Mutating a nanobody against a DUF4288 domain-containing protein

The target is a DUF4288 domain-containing protein from Pseudomonadota.

Target sequence: MSGRYLLWAEVQQWKAKRTTMSNSWCYLLTRYGEEKGKPTRDEISAAIKELYEENLPGMTEGDYEEHGAGSLRYGYDDGPMYVLEITRHGTARLEEWADQDYEIELCPVKEAEALSQEKAALLWEHLAAGEIEAVRLYFQMP

Starting nanobody, numbered sequentially along the chain: DVQLQASGGGSVQAGGSLRLSCVASQNVSSFRVVGWYRQVPGSQRERVALIHRRFIIYAGSVEGRFTISRDNAKNSIYLQMNNLKPEDSAVYYCRAMEGPNYWGQGTQVTVSS

Predicted complex (target, then binder):
Amino acid sequence: MSGRYLLWAEVQQWKAKRTTMSNSWCYLLTRYGEEKGKPTRDEISAAIKELYEENLPGMTEGDYEEHGAGSLRYGYDDGPMYVLEITRHGTARLEEWADQDYEIELCPVKEAEALSQEKAALLWEHLAAGEIEAVRLYFQMP
Amino acid sequence: DVQLQASGGGSVQAGGSLRLSCVASQNVSSFRVVGWYRQVPGSQRERVALIHRRFIIYAGSVEGRFTISRDNAKNSIYLQMNNLKPEDSAVYYCRAMEGPNYWGQGTQVTVSS
């Protein structure tokens, strides 16, 4: 059974609904601990590249494992927030919280494995744009 | 069941420092969230600092002055409080979440002018 990708029109309607909510925010934390607010597409691509293309001189496997993940957090000032972690091994974890204090989890953590570099970047781009339904859809696919 | 033992409170003059400790009865690496909260009588408990995975969040009033940390080898969670102000006076509670939330019993911090 194949998954369904979103049509451009569906994405635009979803975005319009979300513009009636409170202010949104987004933070990317790179594998090396650099935090970027409202990251651009290029910053997202660079952060994913760092995870998949481990080419720094002098770095050991242990060094990469110690810095083995990046994460992107998207939320609303007085609403839900979403955390999407992606590891150097291409695994992803999606957490959905009703609040900013990690008090009420909206659903069980969703996990996926074997993400290509292209797919991982796409998921972070979707989340950074507030497109949580597009991100959820990926975790529903076999 | 998880037990959390908070300590390190006390009285200090404004501008001073204190370090709060919270020892867990199990490995702190298993907790998805750890944090410190505070409460003044008559008010709701408020977040001071917390760690979720690699994200650390501080209340705006304490940012730059307080530092939360975790020591997995000692099963401990810490709050280093520098440049203390009278408005920091409260009972401080540690929090740990694996699925259910667990709370320490609290430790009193009193900052005099």

Every structure and every change in binding described here is a computed prediction, unconfirmed by measurement.

Candidate 1. When His52Ser is applied, binding is predicted to weaken sharply. The binder's His52, in CDR2, rests against the target's Val83 and Tyr102 and hydrogen bonds to Glu95 and Tyr102. Serine is probably too short to do both jobs, and the binder can no longer be placed reliably.

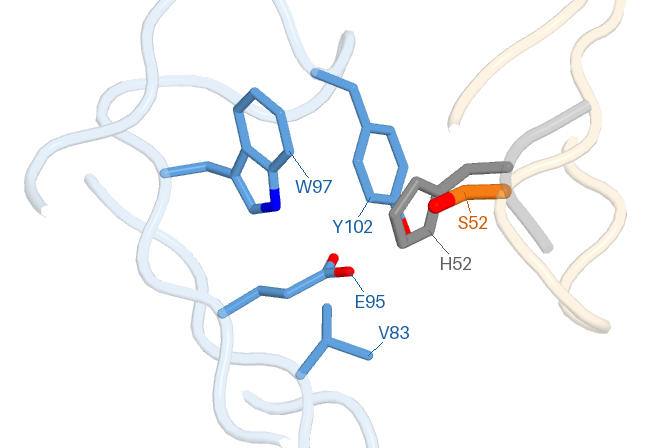
His52Ser beside the target's Val83, Glu95 and Tyr102, with the old side chain gray, the new one orange and target residues blue. The close-ups each come from a single predicted structure, whose polar contacts are dashed; a bond that most other predictions lack is treated as absent in the text.

Candidate 2. For Val33Leu, we predict essentially no change in affinity. In CDR1, valine touches the target's Tyr102, and the longer leucine also reaches Trp97. But the binder's Arg32 leaves that tryptophan, and other contacts rearrange. Gains and losses seem to cancel, so valine stays.

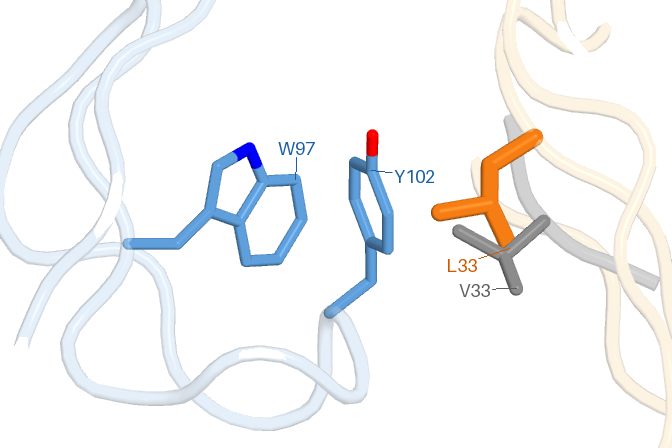
Val33Leu with the target's Trp97 and Tyr102.

Candidate 3. Next we evaluate His52Val, which is expected to bind more weakly than the best design so far. Valine still touches the target's Tyr102, but loses Val83 and cannot make histidine's hydrogen bonds, and the binder shifts. Taken with serine, this suggests that the site needs both bulk and polarity.

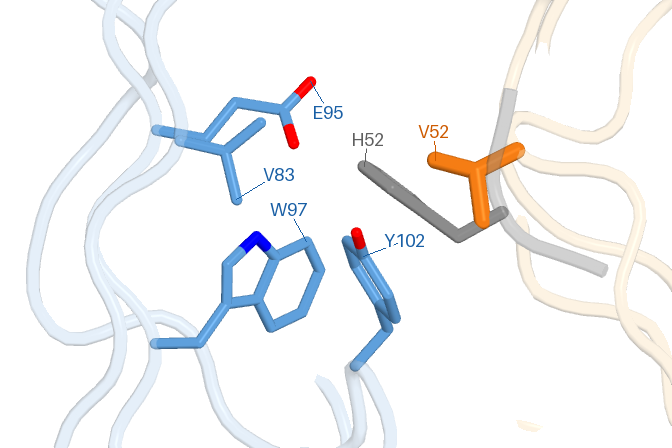
His52Val among the target's Val83, Glu95, Trp97 and Tyr102.

Candidate 4. Predicted affinity for the Arg32Leu variant goes down steeply. The binder's Arg32, in CDR1, lies against the target's Trp97 and forms salt bridges with Glu95 and Glu105. With leucine, no dependable binding arrangement emerges. Those bridges appear to outweigh any repulsion from the target's nearby Arg93.

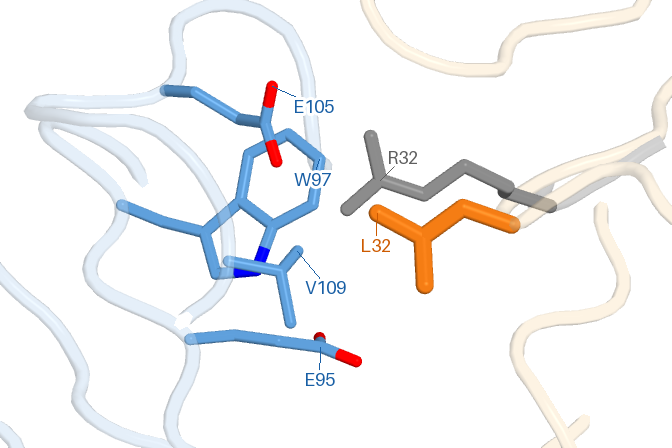
Arg32Leu near the target's Glu95, Trp97 and Glu105.

Candidate 5. With Arg32Tyr, the binder's modelled hold on the target loosens. Tyrosine offers a ring and a hydroxyl, but no charge for the target's glutamates, and the placement is again uncertain. Both replacements point to a need for positive charge, so we keep arginine.

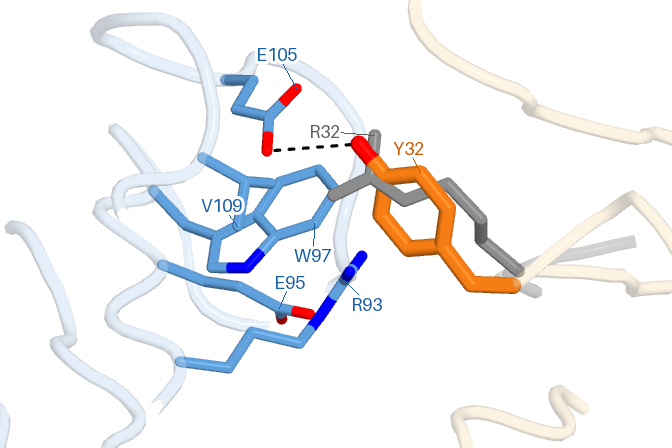
Arg32Tyr near the target's Arg93, Glu95, Trp97 and Glu105.

Candidate 6. When Arg54His is applied, binding should strengthen, according to the prediction. This CDR2 arginine leans on the target's Leu29 and Arg31 and hydrogen bonds to the backbone of Thr30, Arg31 and Ala69. Histidine only grazes Leu29. Meanwhile, the binder's His52 trades its hydrogen bond to the target's Tyr102 for bonds to Arg73. Perhaps the smaller, largely neutral side chain lets the loop settle better. We carry Arg54His forward.

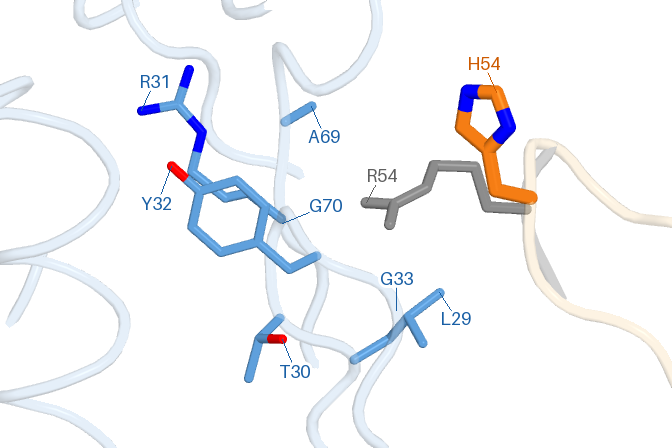
Arg54His beside the target's Leu29, Thr30, Arg31 and Ala69.

Candidate 7. For Arg95His, the predicted outcome is a large loss of affinity. The binder's Arg95, in CDR3, hydrogen bonds to the backbone of the target's Asp101 and Tyr102, part of an acidic loop. Histidine probably lacks the reach and charge to hold that loop, and we get no trustworthy model of the complex.

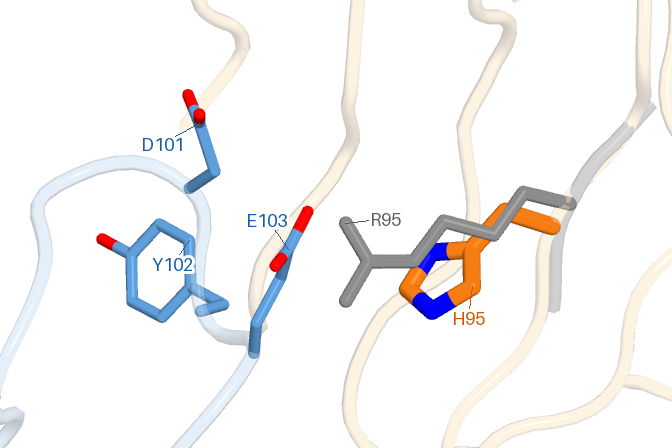
Arg95His facing the target's Asp101, Tyr102 and Glu103.

Candidate 8. We evaluate Arg53Ser and predict much weaker binding than for the best design so far. In CDR2, Arg53 forms a salt bridge with the target's Glu85, despite sitting near Arg93. Serine manages only a hydrogen bond to Glu85. The binder shifts, and its His52 loses the target's Arg73 and Val83, so the bridge may help position the whole loop.

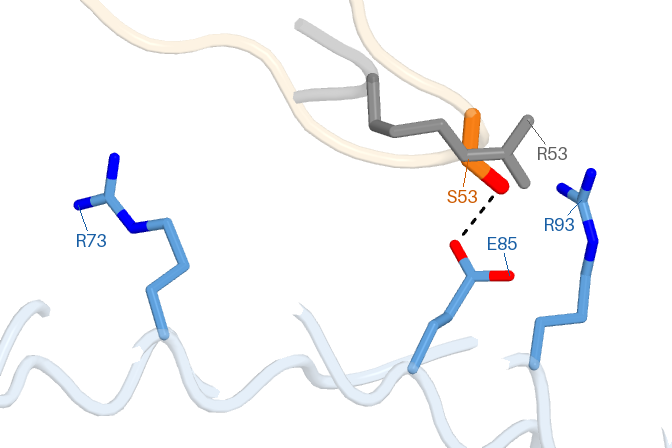
Arg53Ser with the target's Arg73, Glu85 and Arg93.

Candidate 9. Predicted affinity for the Met97Leu variant stays about the same. This CDR3 methionine sits against the target's Trp97, whereas leucine just brushes Trp97 and Tyr102. Elsewhere, the binder's His52 regains its bond to Tyr102, while its Phe55 leaves the target's Leu29. The hydrophobic swap brings no clear benefit and is set aside.

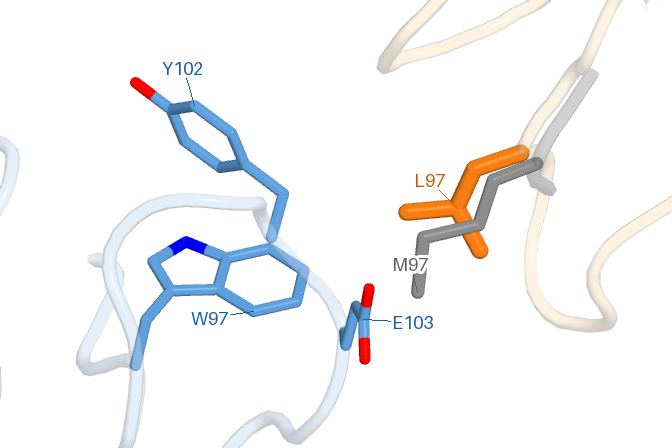
Met97Leu beside the target's Trp97, Tyr102 and Glu103.

Candidate 10. With Arg95Tyr, the predicted hold loosens greatly. Tyrosine is large, but its rigid, neutral side chain seems a poor substitute for arginine in bonding to the backbone of the target's Asp101 and Tyr102. The binder's position becomes uncertain.

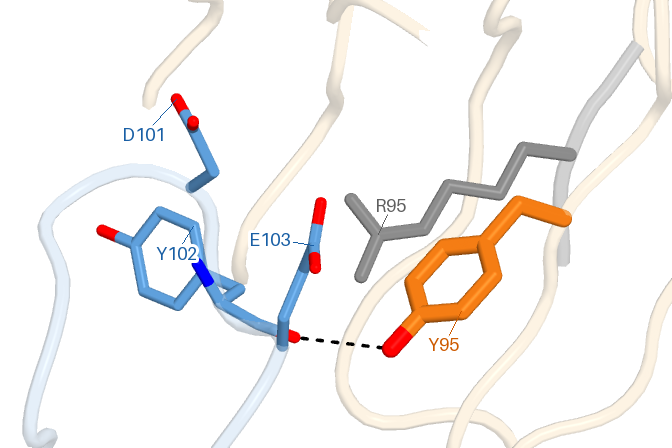
Arg95Tyr facing the target's Asp101, Tyr102 and Glu103.

Candidate 11. When Leu50Lys is applied, binding is expected to weaken severely. Leucine, in CDR2, makes a hydrophobic contact with the target's Tyr102, and lysine yields no convincing complex. Even next to an acidic loop, a charge may be costly where a nonpolar side chain covers a ring.

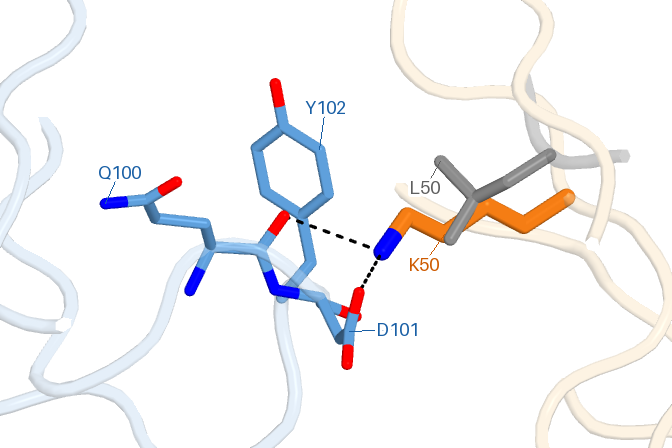
Leu50Lys near the target's Gln100, Asp101 and Tyr102.

Candidate 12. For Ile57Arg, we predict a gain of affinity. By now this CDR2 isoleucine only skims the target's Tyr102, and arginine makes no lasting contact at all. The contacts do not explain the gain, though general attraction to the nearby acidic loop is possible. Ile57Arg joins Arg54His in the best design so far.

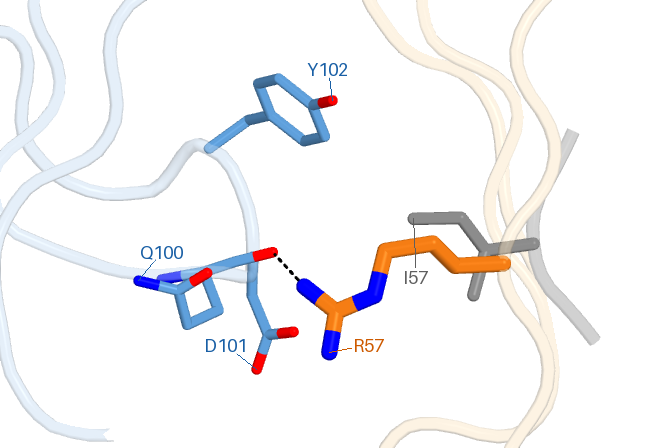
Ile57Arg with the target's Gln100, Asp101 and Tyr102.

Candidate 13. We evaluate Arg95Asn, and its computed binding is far weaker than that of the best design so far. Asparagine can donate hydrogen bonds, but probably falls short of the target's backbone at Asp101 and Tyr102, and no reliable arrangement is found. Like histidine and tyrosine, it lacks arginine's combination of length and charge.

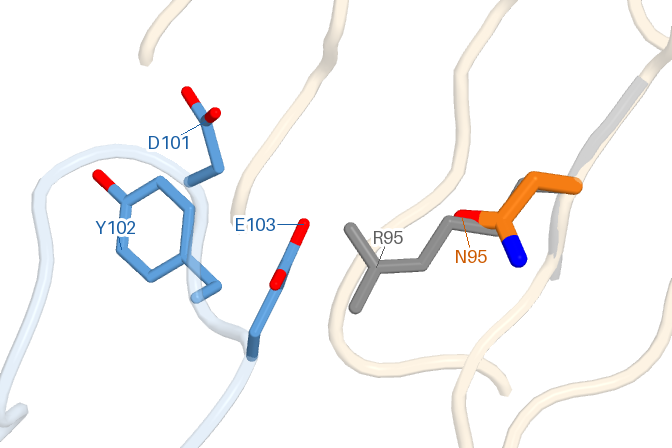
Arg95Asn, laid onto the earlier design's pose, with the target's Asp101, Tyr102 and Glu103.

Candidate 14. Predicted affinity for the Phe55Leu variant drops a long way. The CDR2 phenylalanine spreads across the target's Tyr27, Leu29, Glu35 and Arg73, while leucine keeps only Leu29 and Arg73. The binder's His52 also loses the target's Arg73 and Val83, and its Arg57 comes near the like-charged Arg73. The broad ring seems to support its neighbors as well as filling its own site.

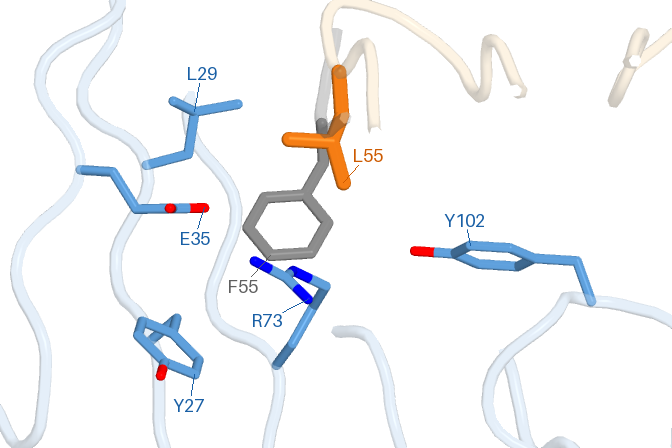
Phe55Leu against the target's Tyr27, Leu29, Glu35 and Arg73.

Candidate 15. With Met97Lys, the modelled hold tightens. Lysine keeps methionine's contact with the target's Trp97, adds Tyr102, and hydrogen bonds to the backbone of Glu103. The binder's Arg95 gains a salt bridge to that glutamate, its Asn101 a hydrogen bond to it, and its Tyr37 a hydrogen bond to the target's Asp101. Lysine plausibly suits the site because its stem covers the rings while its charged tip, which leucine lacks, engages the loop. We keep it.

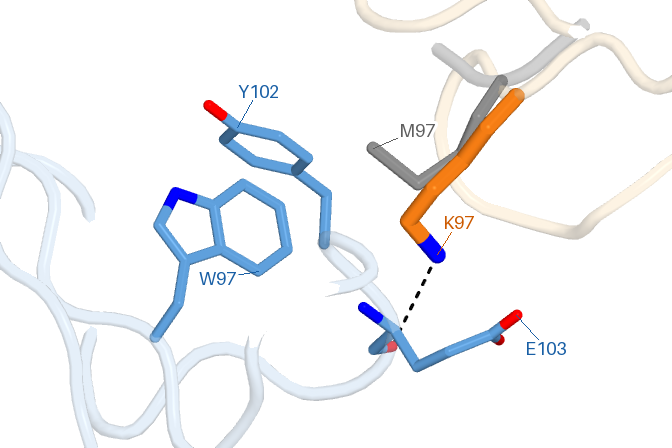
Met97Lys beside the target's Trp97, Tyr102 and Glu103.

The best design overall carries Arg54His, Ile57Arg and Met97Lys. It is predicted to bind far better than the starting nanobody, with a confidently modelled interface.

Final sequence: DVQLQASGGGSVQAGGSLRLSCVASQNVSSFRVVGWYRQVPGSQRERVALIHRHFIRYAGSVEGRFTISRDNAKNSIYLQMNNLKPEDSAVYYCRAKEGPNYWGQGTQVTVSS

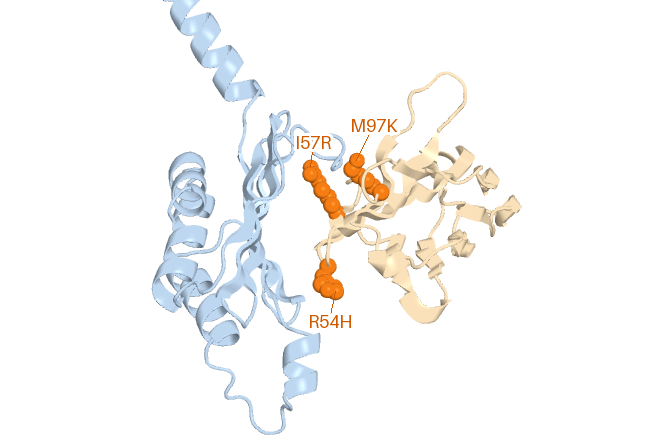
The final complex, with the target pale blue, the binder pale orange, and the Arg54His, Ile57Arg and Met97Lys side chains as orange spheres.

So what does this target want? The predictions favor long, positive side chains aimed at its acidic patches. The binder's Arg32 pairs with the target's Glu95 and Glu105, and its Arg53 with Glu85 and Glu95. The binder's Arg95 and Lys97 hold the target's loop from Asp101 to Glu103, joined by the framework residues Tyr37 and Arg47.

The predictions also favor close packing alongside those charges. The target's Tyr102 is best met by nonpolar side chains at binder positions 33 and 50, and by histidine at 52, which hydrogen bonds to the target's Arg73 and Glu95 too. Binder position 55 needs a broad aromatic ring against the target's Tyr27, Glu35 and Arg73. At the edges, histidine is preferred at 54 and arginine at 57, for less certain reasons.

The changes to avoid, on these predictions, are removing the charge at binder positions 32, 53 or 95, shrinking His52 or Phe55, and putting lysine in place of Leu50.